A binder for a helical protein faces a problem of solvation: every side chain it covers must give up contact with water, and this surface mixes hydrocarbon, aromatic rings and charges, each with its own price for burial. The target here was a WXG100 family type VII secretion target from Lachnospiraceae, and the binder was a miniprotein of 79 residues.

Target sequence: MEIKSNSGGMKVAVDNYDILNNRLNLVREDLVNIITDIDDYWIGRSGDSFKYICWYFKILLDTGCSELYKLRCEVNDAKEAMNYNDCSLSNKIQNKE

Starting design: ELRFKDGNPDFIRAAEEFLKEAILLVLSDLDSSEFDEKFQEKFERVRREADENDDEDELSEESREGIRSLLGKFARRLQ

Predicted starting complex, target first:
């Protein structure tokens, strides 16, 4: 019977989140730049509506990224707890000899 | 493929539709249909209110190029 370690899968999940988070941070920076810079190009009611949509999207992104970060931390904590238990078990075996 | 298409009278509409598509693409990375629905409802409401005011903004060619550049950079990030 093969036993697969959940710690390896948790590491992959955390690494994938970190890659996604980096990309989403760059998207959020670009969005702020659009909101800030568009006043130079687009003055009027339709421009105000466009900026409002950008702002609302930024709010949704901030919320979604925060929820993903909480999930990432939960997975990482579980990974660390599993690794700690493995080290503790190894030390107990070694000390009994 | 995400692309900004410029057309008359629809440069403003093309920019709005491009933004909608880009945002929905990014929201799909969050794997949440709730965020997709919230965004689409807000987008349509804001657009409807803007259309009802019947304002006509004329954008210079320099302004159009500036907006294209901003949105093009955003599109490149998403690919």
């Amino acid at each position: 019977m093969e036993i697969k370690s959940n710690s390896g899968g948790m590491k992959v999940a955390v690494d994938n989140y970190d890659i996604l988070n980096n990309r989403l941070n760059l998207v959020r920076e670009d969005l702020v730049n659009i909101i800030t810079d568009i006043d130079d190009y687009w003055i009027g009611r339709s421009g105000d509506s466009f900026k409002y949509i950008c702002w609302y999207f930024k709010i949704l992104l901030d919320t979604g990224c925060s929820e993903l970060y909480k999930l990432r931390c939960e997975v990482n904590d579980a990974k660390e707890a599993m690794n700690y238990n493995d080290c503790s078990l190894s030390n107990k075996i070694q000390n009994k000899e | 493929e995400l692309r900004f298409k410029d057309g008359n009278p629809d440069f403003i509409r093309a920019a709005e539709e491009f933004l909608k598509e880009a945002i929905l693409l990014v929201l799909s990375d969050l794997d949440s249909s709730e965020f997709d629905e919230k965004f689409q409802e807000k987008f349509e409401r804001v657009r409807r209110e803007a259309d009802e005011n019947d304002d006509e903004d004329e954008l210079s060619e320099e302004s159009r190029e500036g907006i294209r550049s901003l949105l093009g950079k955003f599109a490149r990030r998403l690919q």

All structures, gains, losses and neutral results described here were computed, not measured. Each trial altered the working design, the best variant up to that point, and was judged against it.

Trial 1 made L78R in helix 3 of the binder. The starting design had no reliable placement on the target, so Leu78 had no assignable partners. By the model, the variant was less likely to bind. It could not be placed reliably either, leaving no contacts to explain the result, and Leu78 was kept.

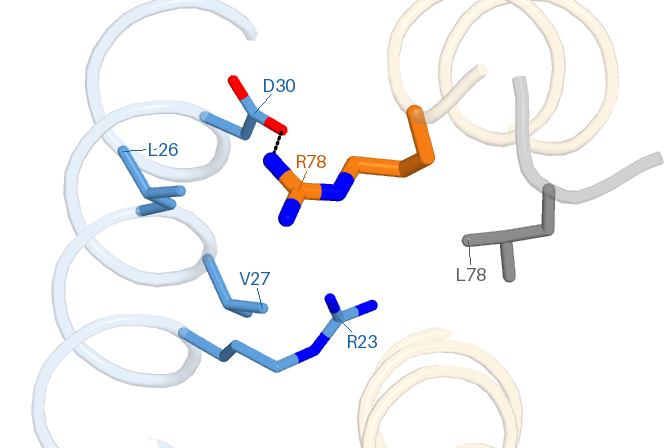
L78R near target Arg23, Leu26, Val27 and Asp30, with the old binder laid onto the new pose, the old side chain gray, the new one orange and target residues blue. These views use one predicted model apiece and draw its polar contacts as dashes; only those that persist from model to model count as bonds in the text.

Trial 2 made I23F in helix 1, where the partners of Ile23 were likewise unknown. The model rated this variant more likely to bind, and it became the working design. The binder now had a defined position, with its Phe23 against target Leu31, Cys54 and Phe57. The broad ring probably filled a nonpolar patch that the smaller isoleucine could not span.

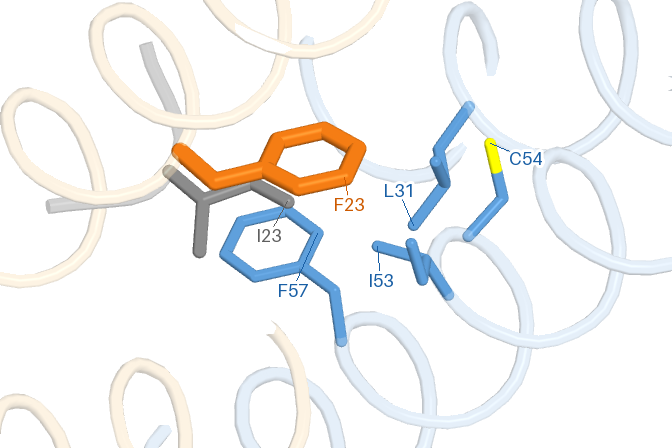
I23F with target Leu31, Ile53, Cys54 and Phe57.

Trial 3 introduced D57S into a binder loop. Asp57 had touched target Gly44 and formed hydrogen bonds to the backbone of target Arg45 and Ser46 and to the Ser46 side chain. The predicted likelihood of binding stayed about the same. Ser57 made no lasting contact, and binder Asp55 stopped packing against target Arg45. Exposed hydrogen bonds often add little because water can replace them, which may have applied here. The substitution was not retained.

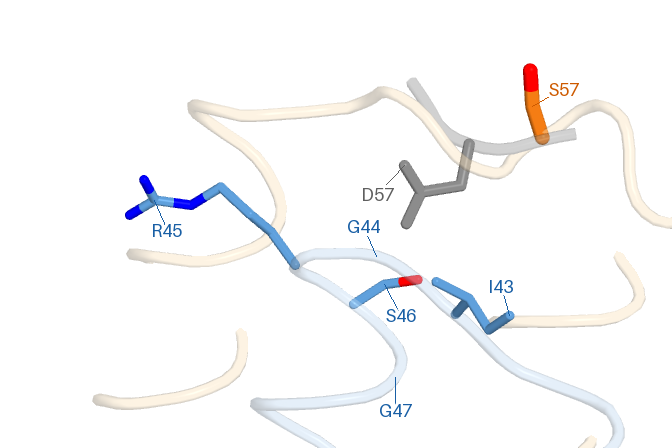
D57S with target Ile43, Gly44, Arg45, Ser46 and Gly47.

Trial 4 combined D54P+L70I. In the binder, loop residue Asp54 had no persistent target contact, while Leu70 in helix 3 lay against target Asp37, Ile38 and Tyr41. The pair made binding more likely, by the model, and both were carried forward. Ile70 kept those partners and added target Ile34. Pro54 made no steady contact, but neighboring Asp55 traded its salt bridge with target Arg45 for hydrogen bonds to the Arg45 and Ser46 backbone and the Ser46 side chain. Binder Asp57 let go of target Gly44 and the Arg45 backbone. Better packing, a stiffer loop or both could have been responsible.

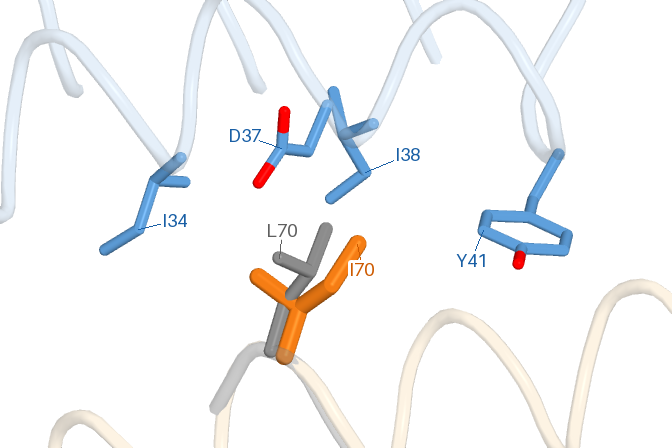
L70I with target Ile34, Asp37, Ile38 and Tyr41.

In trial 5, E16F replaced a helix 1 glutamate that only grazed target Phe50. The variant was computed to be more likely to bind and became the working design. Phe16 nestled among target Trp42, Ser49, Phe50 and Ile53. Elsewhere, binder Leu30 exchanged target Gly64 for Leu24, and binder Phe39 lost target Ile53. A ring presumably suited this aromatic cluster better than a carboxylate, which is costly to strip of water.

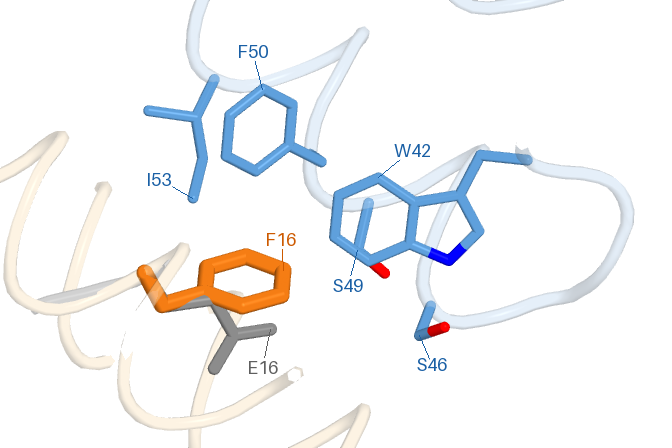
E16F with target Trp42, Ser46, Ser49, Phe50 and Ile53.

Trial 6 tested I70K, changing the isoleucine that rested on target Ile34, Asp37, Ile38 and Tyr41. Binding became less likely in the model, so Ile70 stayed. Lys70 formed a salt bridge with Asp37 but lost the other partners, and binder Ile67 and Phe16 lost target Ile38 and Ile53, respectively. The charge pair apparently did not repay the lost nonpolar packing.

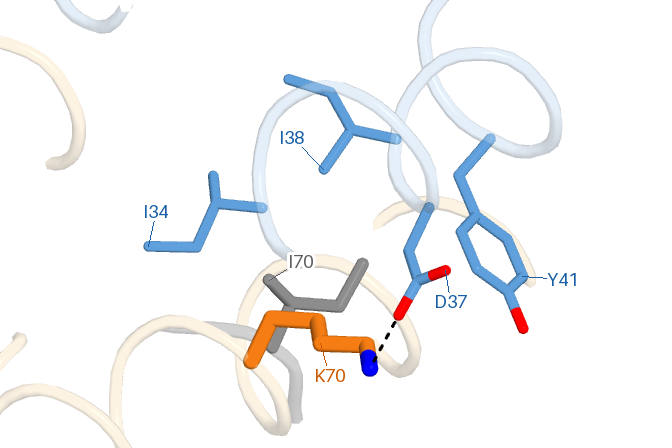
I70K with target Ile34, Asp37, Ile38 and Tyr41.

Trial 7 made K42I in helix 2. Binder Lys42 had lain along target Tyr52 and Tyr56, with a hydrogen bond to Tyr52. The model judged the variant less likely to bind, and it was set aside. Ile42 touched only Tyr56, and binder Phe23 lost target Ile53. Lysine offers a long hydrocarbon stem with a polar tip, and the shorter isoleucine probably lacked both the reach and the donor group to engage Tyr52.

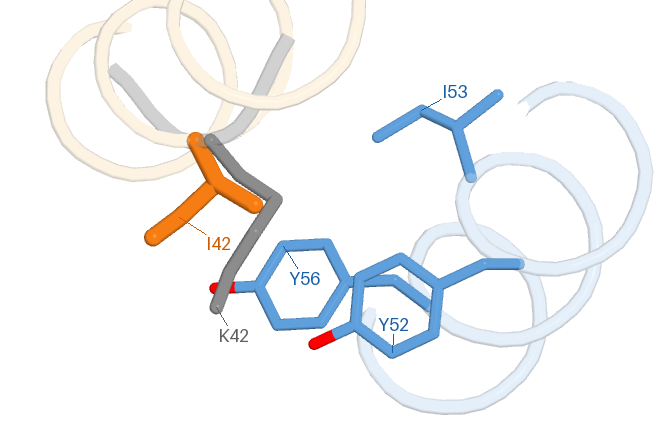
K42I with target Tyr52, Ile53 and Tyr56.

Trial 8 paired L27R+I67M. Leu27 in binder helix 1 had contacted target Phe57, and Ile67 in helix 3 had contacted target Ile38 and Trp42. By the model, this variant was less likely to bind, and neither substitution was kept. Arg27 found no steady partner, whereas Met67 held the old ones and added target Tyr41. Among other shifts, binder Phe16 lost target Trp42 and Ile53, and binder Phe23 lost target Leu31. Removing leucine from Phe57 was a plausible cause, but the two effects were not separated.

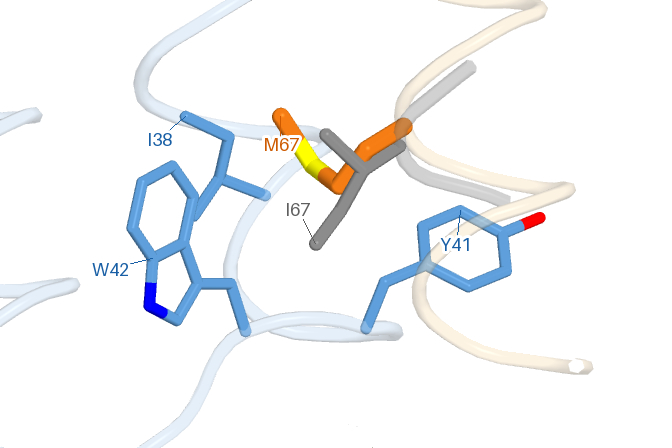
I67M with target Ile38, Tyr41 and Trp42.

Trial 9 made F23R+I70L. Binder Phe23 had covered target Leu31, Ile53, Cys54 and Phe57, and binder Ile70 had met target Ile34, Asp37, Ile38 and Tyr41. The result was far less likely to bind, by the model, and was discarded. Arg23 retained only Phe57, Leu70 lost Ile34, and binder Lys42 lost its hydrogen bond to target Tyr52. A charge in a nonpolar patch seemed the larger liability, although the return to leucine may also have contributed.

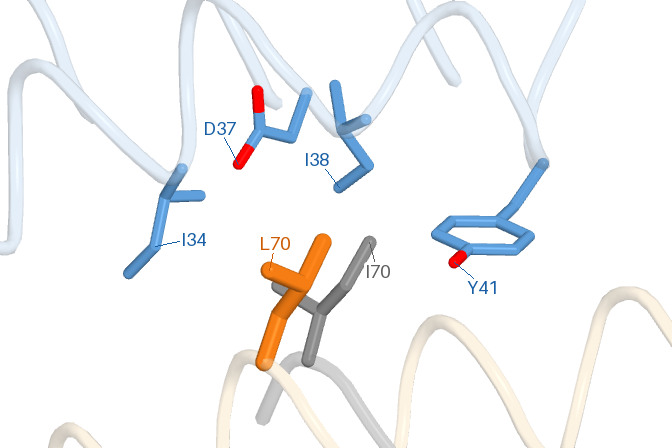
I70L with target Ile34, Asp37, Ile38 and Tyr41.

In trial 10, L71E altered a helix 3 leucine that leaned on target Phe50. Predicted binding became far less likely, and Leu71 was retained. The variant had no dependable placement on the target. Burying a carboxylate beside an aromatic ring, with nothing to offset its charge, probably disrupted the interface.

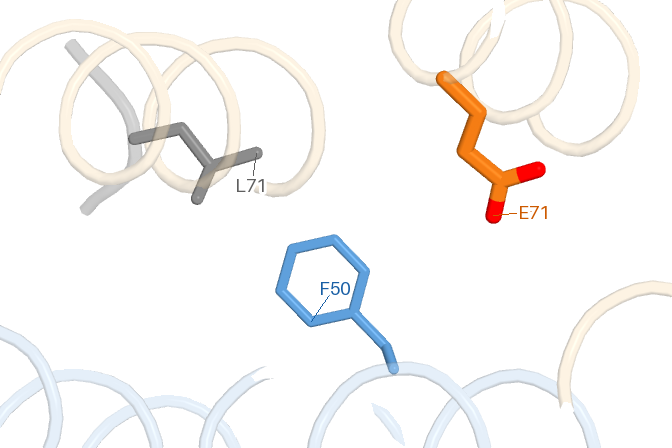
L71E beside target Phe50, with the variant laid onto the earlier design's pose.

Trial 11 introduced F74H in helix 3, where Phe74 had spanned target Val27, Asp30 and Ile34. The model found the variant less likely to bind, and it was dropped. His74 touched target Asn33 and Ile34 but left Val27 and Asp30, while binder Leu71 and Leu78 picked up target Ile34 and Val27, respectively. The smaller, more polar ring was probably a poorer cover for these aliphatic side chains.

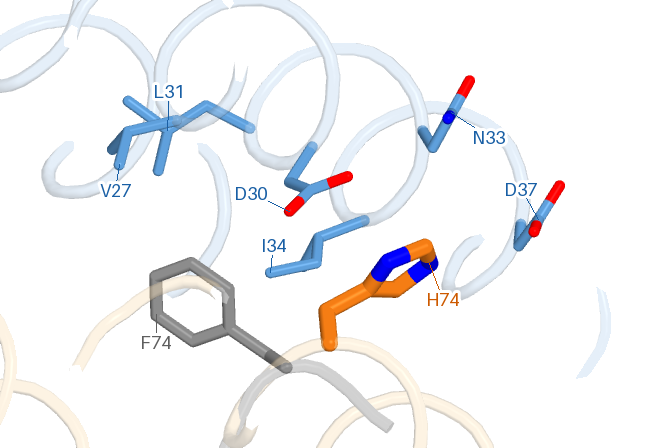
F74H with target Val27, Asp30, Leu31, Asn33, Ile34 and Asp37.

Trial 12 made G66W at a helix 3 glycine that just brushed target Tyr41. This variant was far less likely to bind in the model, so Gly66 remained. No trustworthy arrangement of the complex emerged. The sparse contact of glycine need not have meant free space, and the bulky indole may have kept the helices apart.

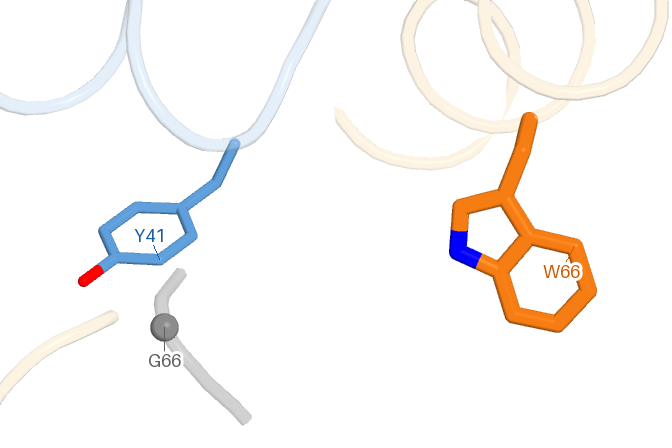
G66W beside target Tyr41, with the variant laid onto the earlier design's pose.

Trial 13 tested K42L, replacing the binder lysine that engaged target Tyr52 and Tyr56. The computed likelihood of binding fell, and the lysine stayed. Leu42 contacted target Ile53 and Tyr56, and binder Phe35 and Phe39 gained target Leu60, but binder Phe16 and Leu19 lost Ile53. As with isoleucine, giving up the packing and hydrogen bond at Tyr52 was the likely cost.

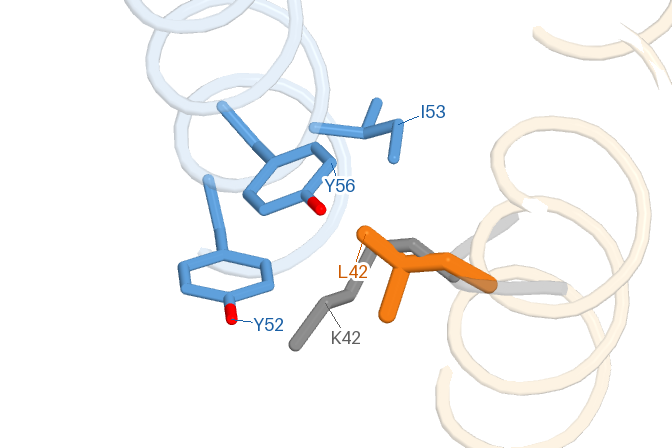
K42L with target Tyr52, Ile53 and Tyr56.

In trial 14, F74V replaced the binder ring lying across target Val27, Asp30 and Ile34. By the model, binding was less likely, and the substitution was rejected. Val74 reached only Ile34. Taken with the histidine variant, this suggested that the position needed size as well as nonpolar character.

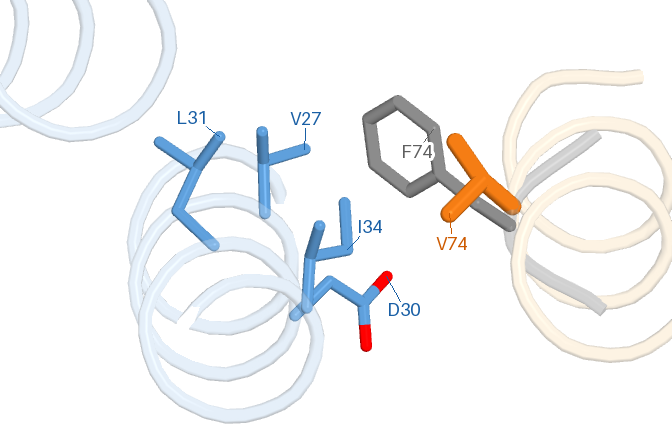
F74V with target Val27, Asp30, Leu31 and Ile34.

Trial 15 reversed a charge in helix 3 with E62K. Glu62 had made only glancing contact with target Tyr41. The variant was about as likely to bind as the working design, by the model, and was not adopted. Lys62 skimmed Tyr41 just as lightly, so either charge probably faced mostly into water.

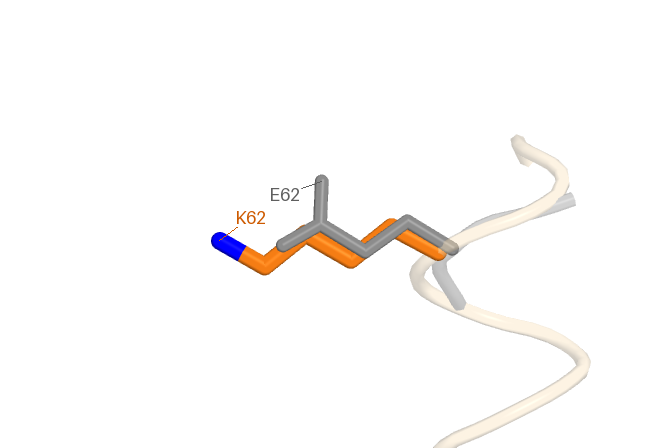
E62K, with no target residue close enough to be drawn.

Trial 16 made A15I in helix 1, where Ala15 had sat against target Trp42. The model showed essentially no change in the likelihood of binding, and alanine was kept. Ile15 touched both target Trp42 and Phe50, but binder Phe16 lost target Trp42 and Ile53, and binder Leu19 also lost Ile53. The larger side chain seemed to gain contact at its neighbors' expense.

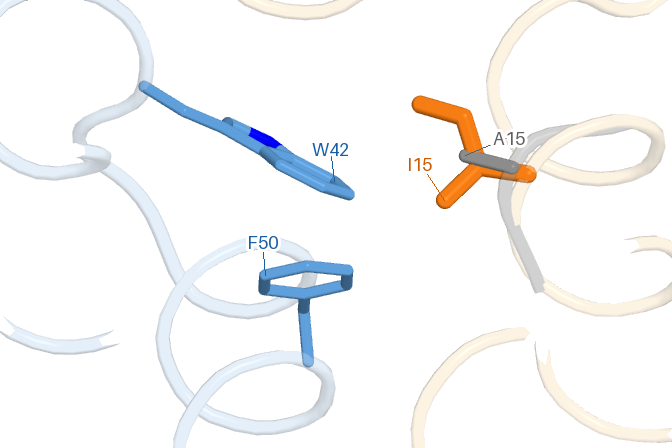
A15I with target Trp42 and Phe50.

Trial 17 introduced F35K in helix 2. Phe35 had rested on target Thr63 and Gly64. Binding was predicted to be about equally likely, and the working design stood. Lys35 kept Thr63 and formed a salt bridge with target Glu67, while binder Leu30 took up Gly64. At this position, a charge pair apparently substituted adequately for the ring's packing.

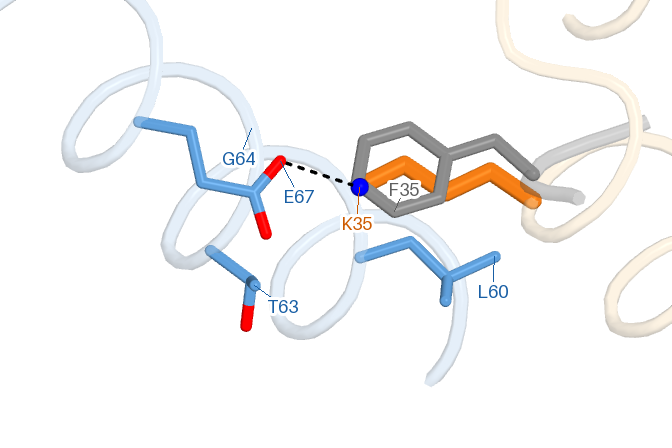
F35K with target Leu60, Thr63, Gly64 and Glu67.

Trial 18 made K42F, putting a ring in place of the binder lysine that lay along target Tyr52 and Tyr56. The model rated the variant far less likely to bind, and it was not kept. Phe42 touched only Tyr56, and binder Asp29, Leu30 and Phe35 lost target Leu20, Leu68 and Thr63, respectively. Like isoleucine and leucine, phenylalanine forfeited Tyr52, and its rigid bulk may also have displaced that end of the binder.

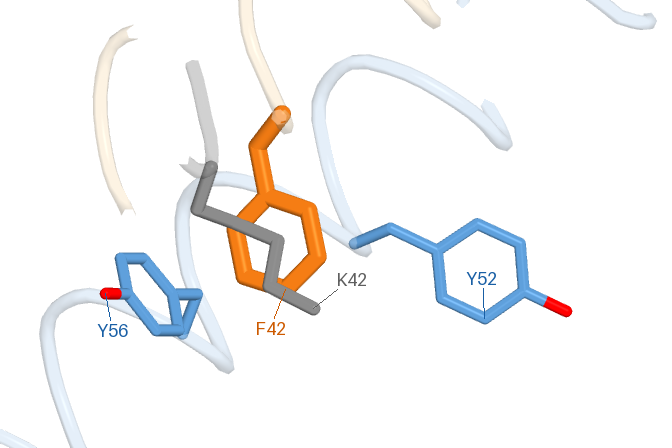
K42F with target Tyr52 and Tyr56.

Trial 19 combined V46W+I67N. Val46 in binder helix 2 had fitted against target Ser49, Tyr52 and Ile53, and binder Ile67 against target Ile38 and Trp42. Together they left the design far less likely to bind, by the model, and both were rejected. The binder could no longer be placed with confidence. Crowding by tryptophan, burial of a polar amide or both could have been at fault.

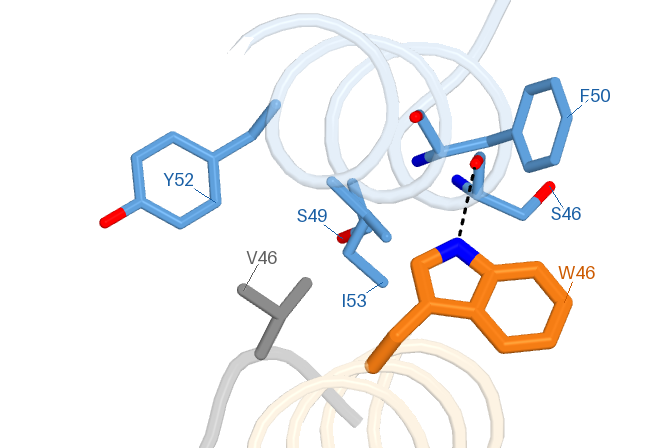
V46W with target Ser46, Ser49, Phe50, Tyr52 and Ile53.

The best design overall was the one from trial 5, carrying E16F+I23F+D54P+L70I. By the model, it was far more likely to bind than the starting design, and its interface was predicted with confidence.

Final design: ELRFKDGNPDFIRAAFEFLKEAFLLVLSDLDSSEFDEKFQEKFERVRREADENPDEDELSEESREGIRSILGKFARRLQ

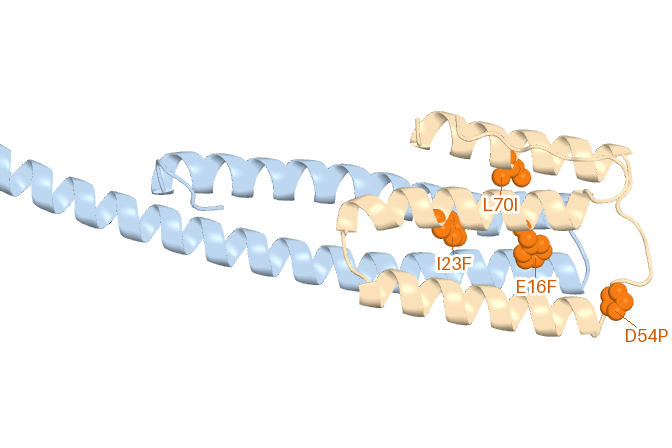
The whole final complex, with the target pale blue, the binder pale orange and the side chains that differ from the start as orange spheres.

For this target, the predictions favored a closely fitted nonpolar face. On binder helix 1, that meant aromatic rings at position 16, against target Trp42 and Phe50, and at position 23, against target Leu31, Cys54 and Phe57. On helix 3, it meant aliphatic side chains at 70 and 71 and a large nonpolar ring at 74. Binder Leu27, Val46 and Ile67 extended this face, although they were changed only alongside other residues, as was position 54, whose proline accompanied a rearranged loop. On helix 2, the predictions favored lysine at 42, which could both lie along the target's tyrosines and form a hydrogen bond to Tyr52.

The predictions disfavored charge within the nonpolar face, as at binder positions 70 and 71, a smaller side chain at 74, a purely nonpolar one at 42, and great bulk in place of Gly66. Binder positions 15, 35, 57 and 62 tolerated the substitutions tried, with no predicted gain.